The target is an ImmA/IrrE family metallo-endopeptidase from Leuconostoc.

Target sequence: MSQNLYETNEKAIQEISEILNDKIAEFKITVISVPSDTSNADMSNINKRVIIFNPNFETSFSVPFRIAHEMSHILYGKSSETYTFSPLSKKDEEIEANLNGIRILADIFFADYYSRVQRWEYRYRFIELFDLQPITHLVEKCL

Starting minibinder sequence: SSKRLIDALQTVFEMYAEAGKLNEEQVEKIRPVLSELKRKEGAGDLSAEELDRLTKRFEEIFQ

Here is the predicted structure of the unmutated complex.
Amino acid sequence: MSQNLYETNEKAIQEISEILNDKIAEFKITVISVPSDTSNADMSNINKRVIIFNPNFETSFSVPFRIAHEMSHILYGKSSETYTFSPLSKKDEEIEANLNGIRILADIFFADYYSRVQRWEYRYRFIELFDLQPITHLVEKCL
Amino acid sequence: SSKRLIDALQTVFEMYAEAGKLNEEQVEKIRPVLSELKRKEGAGDLSAEELDRLTKRFEEIFQ
Repeated sequence: MSQNLYETNEKAIQEISEILNDKIAEFKITVISVPSDTSNADMSNINKRVIIFNPNFETSFSVPFRIAHEMSHILYGKSSETYTFSPLSKKDEEIEANLNGIRILADIFFADYYSRVQRWEYRYRFIELFDLQPITHLVEKCL
Repeated sequence: SSKRLIDALQTVFEMYAEAGKLNEEQVEKIRPVLSELKRKEGAGDLSAEELDRLTKRFEEIFQ
């Protein structure tokens, strides 16, 4: 409810990002911003609990989702020590990171104030806010 | 803490090196920056201003 009262998407993203940063700290994850080549996707290391965030990386996905996706690898990843942000990959762990990343953002955006019916009603507002159009089908599975 | 940040920068260096994202010039520039950070942190000789400056120098090498 409170996130839907924000006047602009910029304000909403700012507030959601602050909450996401609090969760990152709570989970003992360190995010390092490394402005490198535009082709260098974000990465994570689950044993060291580090996310490399590349502000120059060219992608349609929002910054909060990129972080939530890599955070999901650190929290739930099993088969590799290192992961690369690959949201369109068909590999099981990339699909799971998308689903878990969506769940992290949905829990922040909708909080405790929205029923499942209301979350479904507002799914396209959620998709638009986080630039999730390419994985709409996964958002529809989570909401 | 400064130690946690320096350990994370070391991890970034290792991750990019293993991924083949660094050339030899970058490796040669990164090693002394990490070495200086670790030395000063271990000696208790690392101010917040100096940490910020060395971290920015680290980041610039990747560009």

Every structure and outcome here comes from computational prediction, not from experiment.

## Mutant 1: position 5

The first substitution is L to A at position 5, where the binder's leucine only grazes target I32. The mutant is predicted to bind worse. A5 makes no lasting contact, the binder shifts, and its R4, A8 and L9 lose contacts with the target. The leucine may help seat the first helix.

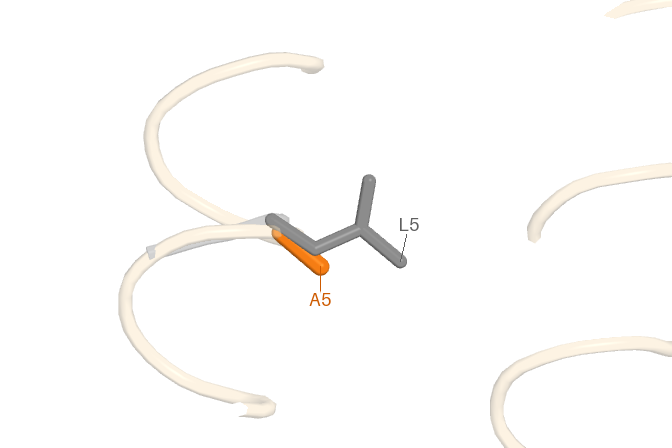
L to A at position 5, with the old binder overlaid on the new pose, the old side chain gray and the new orange; target residues, blue in the close-ups, are too distant to appear. Only one of the repeated predictions is pictured each time, with dashes for its possible hydrogen bonds; the text goes by what most predictions agree on, which may be fewer bonds.

## Mutant 2: positions 5, 12 and 21

This mutant combines L to Q at position 5, V to S at 12 and K to L at 21. In the parent sequence, L5 grazes target I32, V12 rests against I32 and I52, and K21 hydrogen-bonds to N40. The calculation strongly disfavors the combination. S12 only skims the hydrophobic patch, and L21 cannot make the side-chain hydrogen bond. Either could contribute, as could Q5.

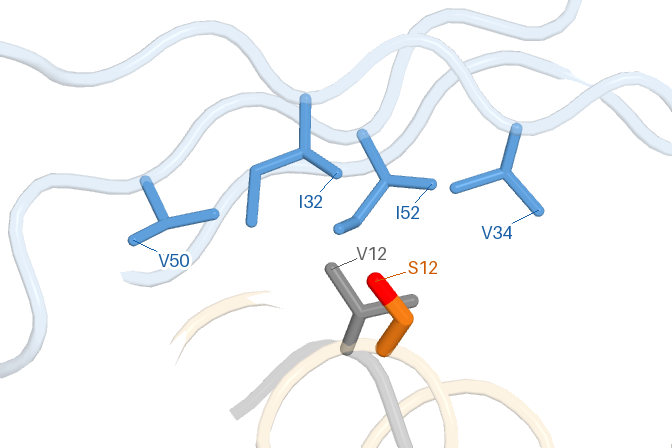
V to S at position 12, with target I32, V34, V50 and I52.

## Mutant 3: position 51

L to F at position 51 alters a residue in the binder's third helix with no lasting target contact. It is predicted to be very damaging. F51 also stays off the target, so the contacts do not explain the result; the ring might disturb the binder's own packing.

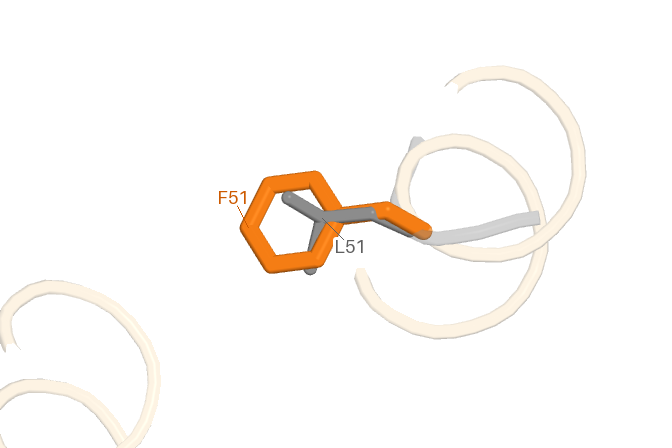
L to F at position 51, with the old binder overlaid on the new pose and no target residue in range.

## Mutant 4: positions 16, 59 and 62

Leucine enters three times: Y to L at position 16, E to L at 59 and F to L at 62. Y16 touches target V34, M43 and I52 and hydrogen-bonds to S36, E59 brushes S33 and P35, and F62 covers V34. The set is predicted to be tolerated, with little net change, and the parent sequence stays. L16 retains I52 and L62 retains V34, suggesting that nonpolar contact can suffice here without aromatic rings.

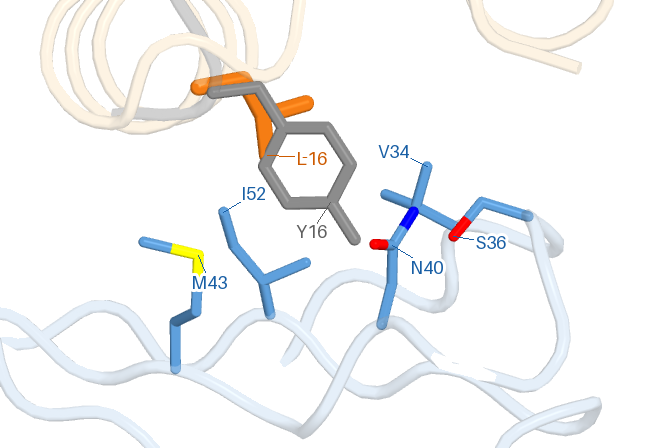
Y to L at position 16, with target V34, S36, N40, M43 and I52.

## Mutant 5: positions 8, 12 and 59

Next come A to L at position 8, V to A at 12 and E to G at 59. A8 sits against target T30 and I32, V12 meets I32 and I52, and E59 brushes S33 and P35. This is a much poorer predicted binder. L8 keeps alanine's partners, but A12 makes only faint contact and binder L9 leaves I32. Leucine might prop the first helix away, while glycine might loosen the third.

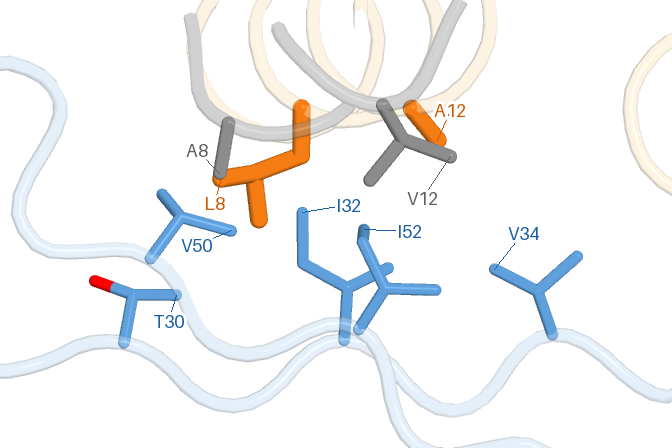
A to L at position 8 and V to A at 12, with target T30, I32, V34, V50 and I52.

## Mutant 6: position 19

A to T at position 19 enlarges a binder residue that just reaches target M43. The mutant is predicted to bind far worse. T19 presses against M43 and T82, but binder K21 loses its hydrogen bond to target N40. A β-branched residue may fit this helical site poorly despite the added contact.

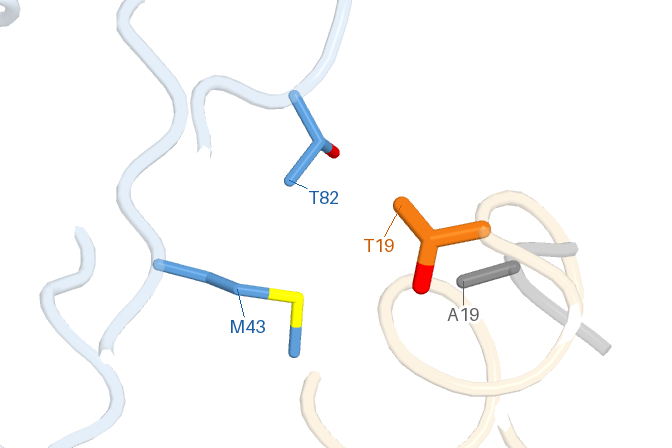
A to T at position 19, with target M43 and T82.

## Mutant 7: position 21

K to S at position 21 shortens the binder loop residue that hydrogen-bonds to target N40. The substitution is heavily disfavored by the calculation. S21 hardly reaches N40, and binder R4 loses its hydrogen bond to the target's K28 backbone. Serine is probably too short to stand in for lysine.

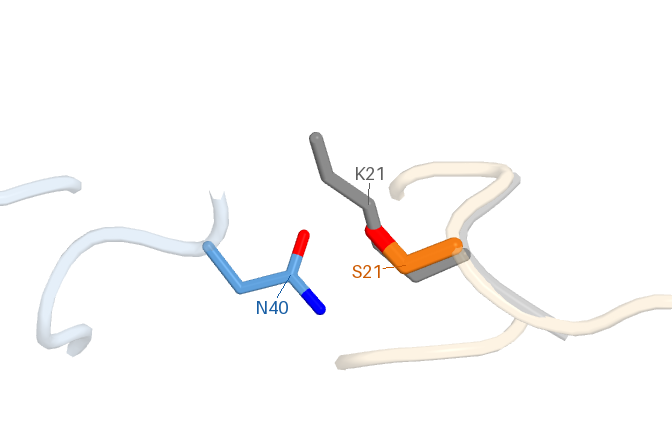
K to S at position 21, with target N40.

## Mutant 8: positions 8, 62 and 63

The substitutions are A to R at position 8, F to M at 62 and Q to V at 63. The original residues touch target T30 and I32, V34, and P35, respectively. Together the changes are predicted to be severely damaging. R8 keeps only I32, while M62 and V63 move to S36. M62 gains a backbone hydrogen bond with target D37, which apparently cannot offset the losses.

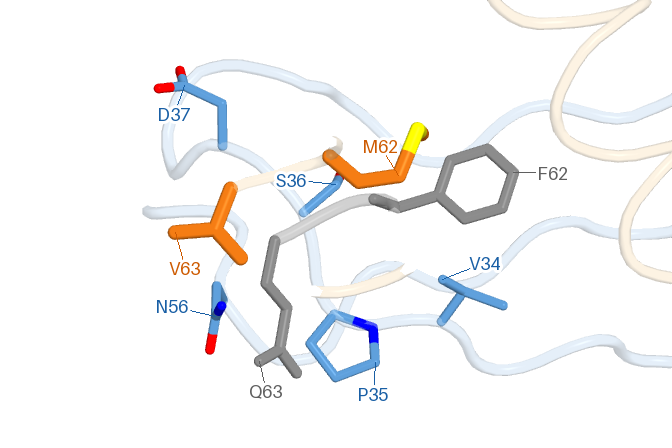
F to M at position 62 and Q to V at 63, with target V34, P35, S36, D37 and N56.

## Mutant 9: positions 9, 16 and 62

This mutant carries L to F at position 9, Y to V at 16 and F to Q at 62. L9 lies against target I32, Y16 spans V34, S36, M43 and I52, and F62 covers V34. It is a far poorer predicted binder. The calculation cannot place it reliably, so there are no contacts to interpret or single substitution to blame.

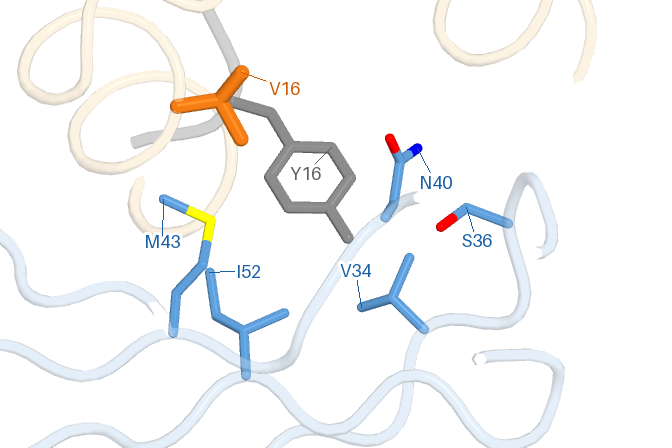
Y to V at position 16, with target V34, S36, N40, M43 and I52.

## Mutant 10: position 12

V to W at position 12 puts a large ring where the binder meets target I32 and I52. The calculation disfavors it. W12 reaches V34 and I52, but binder R4, A8 and L9 lose contacts with K28, T30 and I32, respectively. The bulk probably displaces the start of the helix.

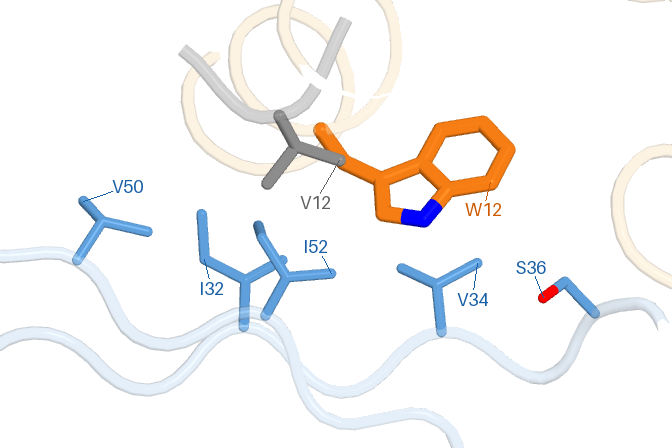
V to W at position 12, with target I32, V34, S36, V50 and I52.

## Mutant 11: positions 4, 9 and 62

Here R to G at position 4 joins L to F at 9 and F to H at 62. R4 hydrogen-bonds to the target's K28 backbone, L9 touches I32, and F62 touches V34. The mutant is predicted to bind much worse. G4 and F9 have no lasting partners, and H62 only skims S36, D37 and N40. Losing anchors in both helices is a plausible cause.

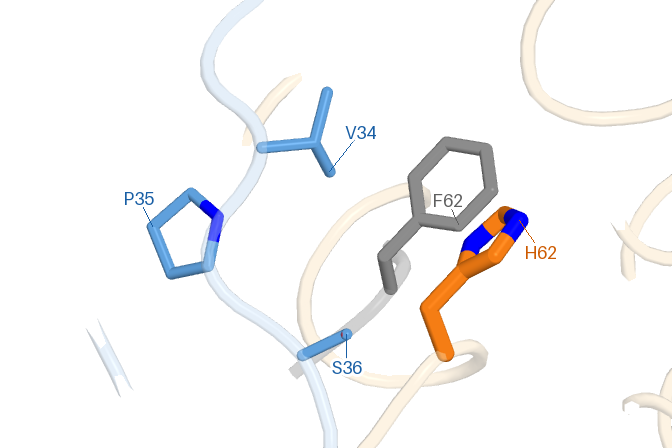
F to H at position 62, with target V34, P35 and S36.

## Mutant 12: positions 59, 62 and 63

The binder's C-terminal end receives E to D at position 59, F to Y at 62 and Q to K at 63. E59 brushes target S33 and P35, F62 covers V34, and Q63 leans on P35. The trio is predicted to be highly damaging. Y62 keeps V34 and adds S36, but D59 and K63 touch P35 only lightly. A looser hold on that proline may contribute.

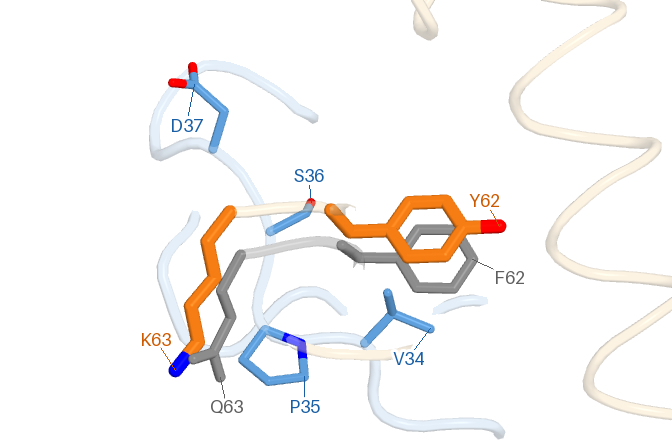
F to Y at position 62 and Q to K at 63, with target V34, P35, S36 and D37.

## Mutant 13: positions 9, 12 and 62

This mutant combines L to M at position 9, V to A at 12 and F to Y at 62. L9 touches target I32, V12 touches I32 and I52, and F62 touches V34. The combination is predicted to be advantageous and becomes the parent sequence. M9 keeps I32, A12 keeps I52, and Y62 spans V34 and S36. Flexible methionine beside small alanine may let the helix settle better. Both A12 and Y62 appeared in disfavored mutants, however, so the credit belongs to the set.

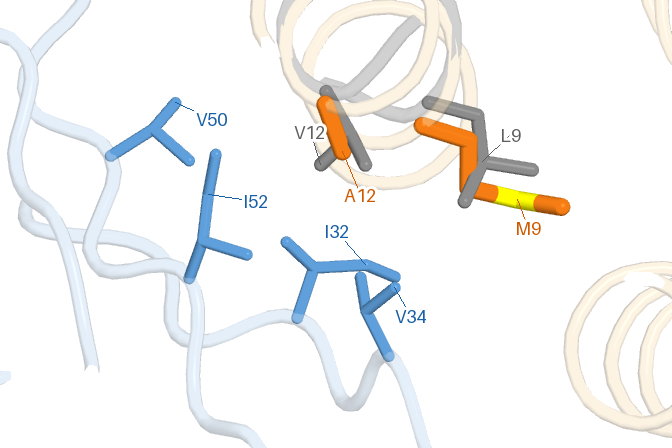
V to A at position 12 and L to M at 9, with target I32, V34, V50 and I52.

## Mutant 14: position 63

Q to L at position 63 changes the binder's last residue, which now both rests on target P35 and shares a backbone hydrogen bond with it. The result is a much poorer predicted binder. L63 still touches P35, but the hydrogen bond disappears. Glutamine may help position the terminal backbone.

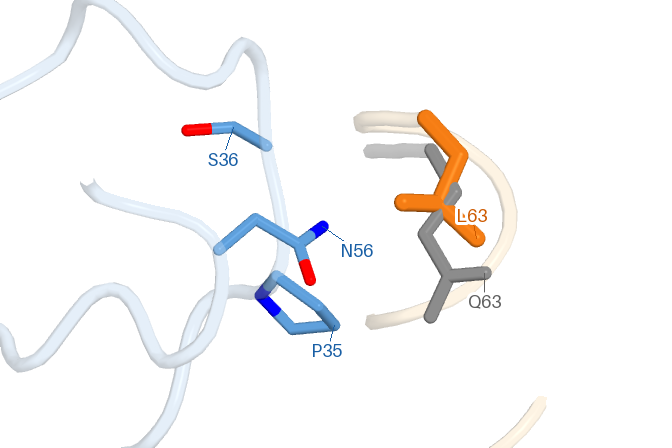
Q to L at position 63, with target P35, S36 and N56.

## Mutant 15: position 4

R to K at position 4 preserves the charge of a binder residue that now only grazes target K28, I29 and T30. The mutant is predicted to bind worse. K4 has no lasting contact, and binder Q63 loses its hydrogen bond to P35. Arginine's reach and broad guanidinium group may matter more than charge alone.

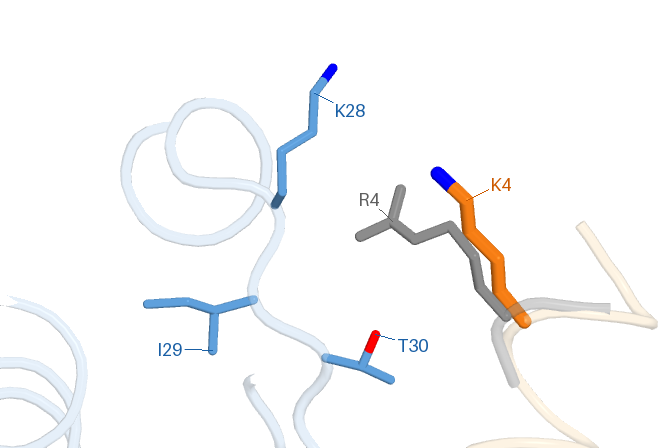
R to K at position 4, with target K28, I29 and T30.

## Mutant 16: positions 21, 59 and 63

The substitutions are K to P at position 21, E to N at 59 and Q to K at 63. K21 touches target N40, E59 lies against S33 and P35, and Q63 holds P35. The calculation strongly disfavors this mutant. P21 still meets N40, but N59 loses S33 and K63 loses the backbone hydrogen bond. Weaker C-terminal contact could be responsible, as could proline reshaping the binder's loop.

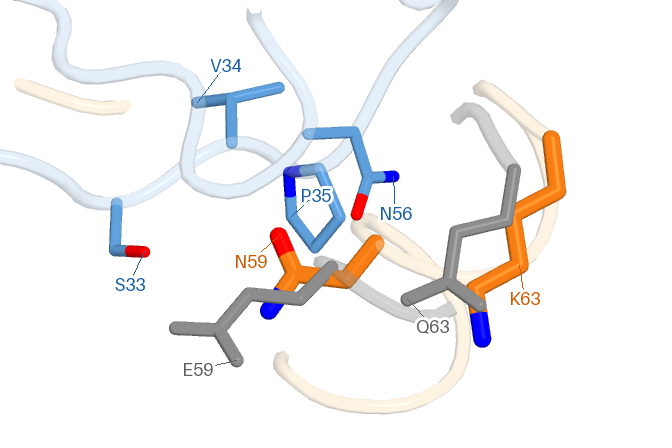
E to N at position 59 and Q to K at 63, with target S33, V34, P35 and N56.

## Mutant 17: positions 8, 12 and 62

This mutant has A to V at position 8, A to S at 12 and Y to W at 62. A8 touches target T30 and V50, A12 touches I52, and Y62 touches V34 and S36. It is predicted to bind far worse. The binder shifts: V8 moves to I32, S12 makes only glancing contact, and W62 loses S36. Extra bulk and a hydroxyl facing nonpolar residues may both interfere.

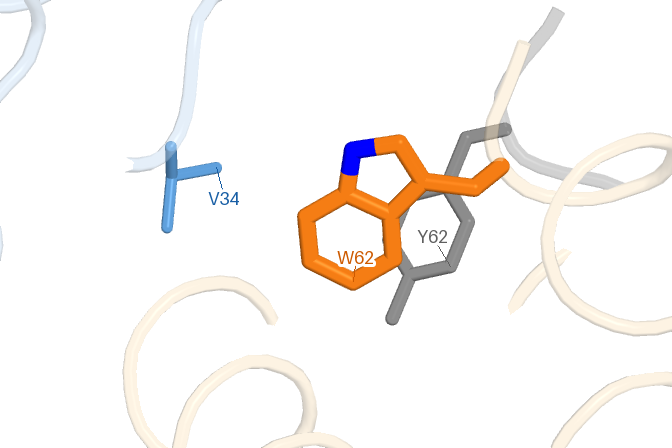
Y to W at position 62, with target V34 and the old binder overlaid on the new pose.

## Mutant 18: position 8

A to G at position 8 removes the methyl group facing target T30 and V50. The mutant is a better predicted binder and becomes the parent sequence. G8 itself makes only light contact, but binder A12 gains I32, M15 regains S44 and Y16 regains M43, while T11 loses N45 and M15 loses T82. Glycine usually destabilizes helices, yet here it may let this one nestle against the target's strands.

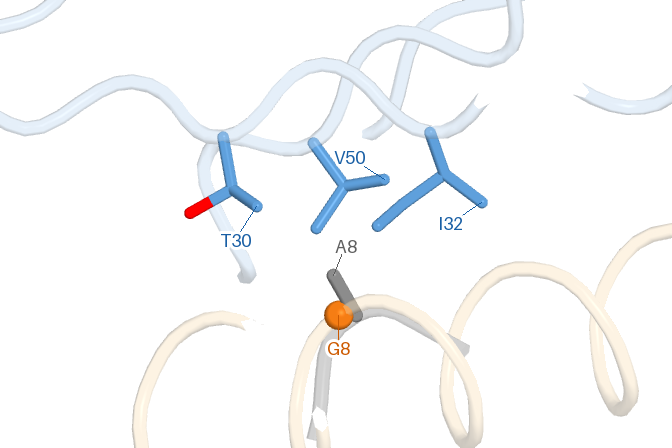
A to G at position 8, with target T30, I32 and V50.

## Mutant 19: position 59

E to Q at position 59 neutralizes a binder residue lying against target S33 and P35. It is predicted to be tolerated, with no clear gain, so the parent sequence stays. Q59 keeps P35 and hydrogen-bonds to the S33 backbone. The negative charge appears dispensable.

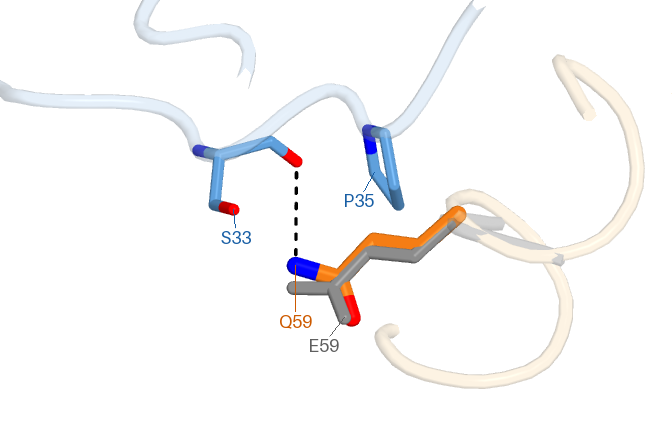
E to Q at position 59, with target S33 and P35.

## What the predictions favor

The best design is mutant 18, carrying G8, M9, A12 and Y62. It has a confidently modelled interface and is predicted to bind far better than the starting sequence.

Final sequence: SSKRLIDGMQTAFEMYAEAGKLNEEQVEKIRPVLSELKRKEGAGDLSAEELDRLTKRFEEIYQ

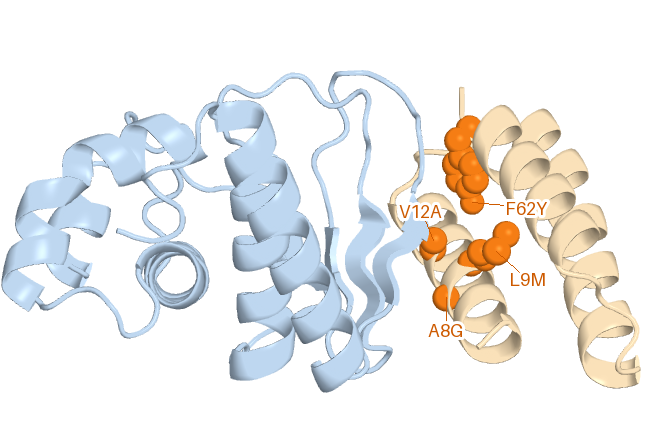
The final complex, with the target pale blue, the binder pale orange and the side chains that differ from the start as orange spheres.

The predictions favor a first helix lying close against the target's strands around I32, V50 and I52. That means small residues at binder positions 8 and 12, flanked by longer nonpolar ones: M9 on target I32, and M15 and Y16 on M43 and I52. Binder T11 adds contact with target K48 and V50. Position 62 should cover target V34, as tyrosine does, although leucines at 16, 59 and 62 are tolerated together.

At the edges, the calculation prefers long polar side chains: binder R4 by the target's K28 backbone, K21 by N40, Q63 by P35, and E or Q at 59 by S33 and P35.

It disfavors tryptophan at binder position 12, threonine at 19, and replacing L5 with alanine or L51 with phenylalanine, though those leucines make little or no target contact. Larger residues at 8 and serine at 12 also look risky, but appear only in combinations.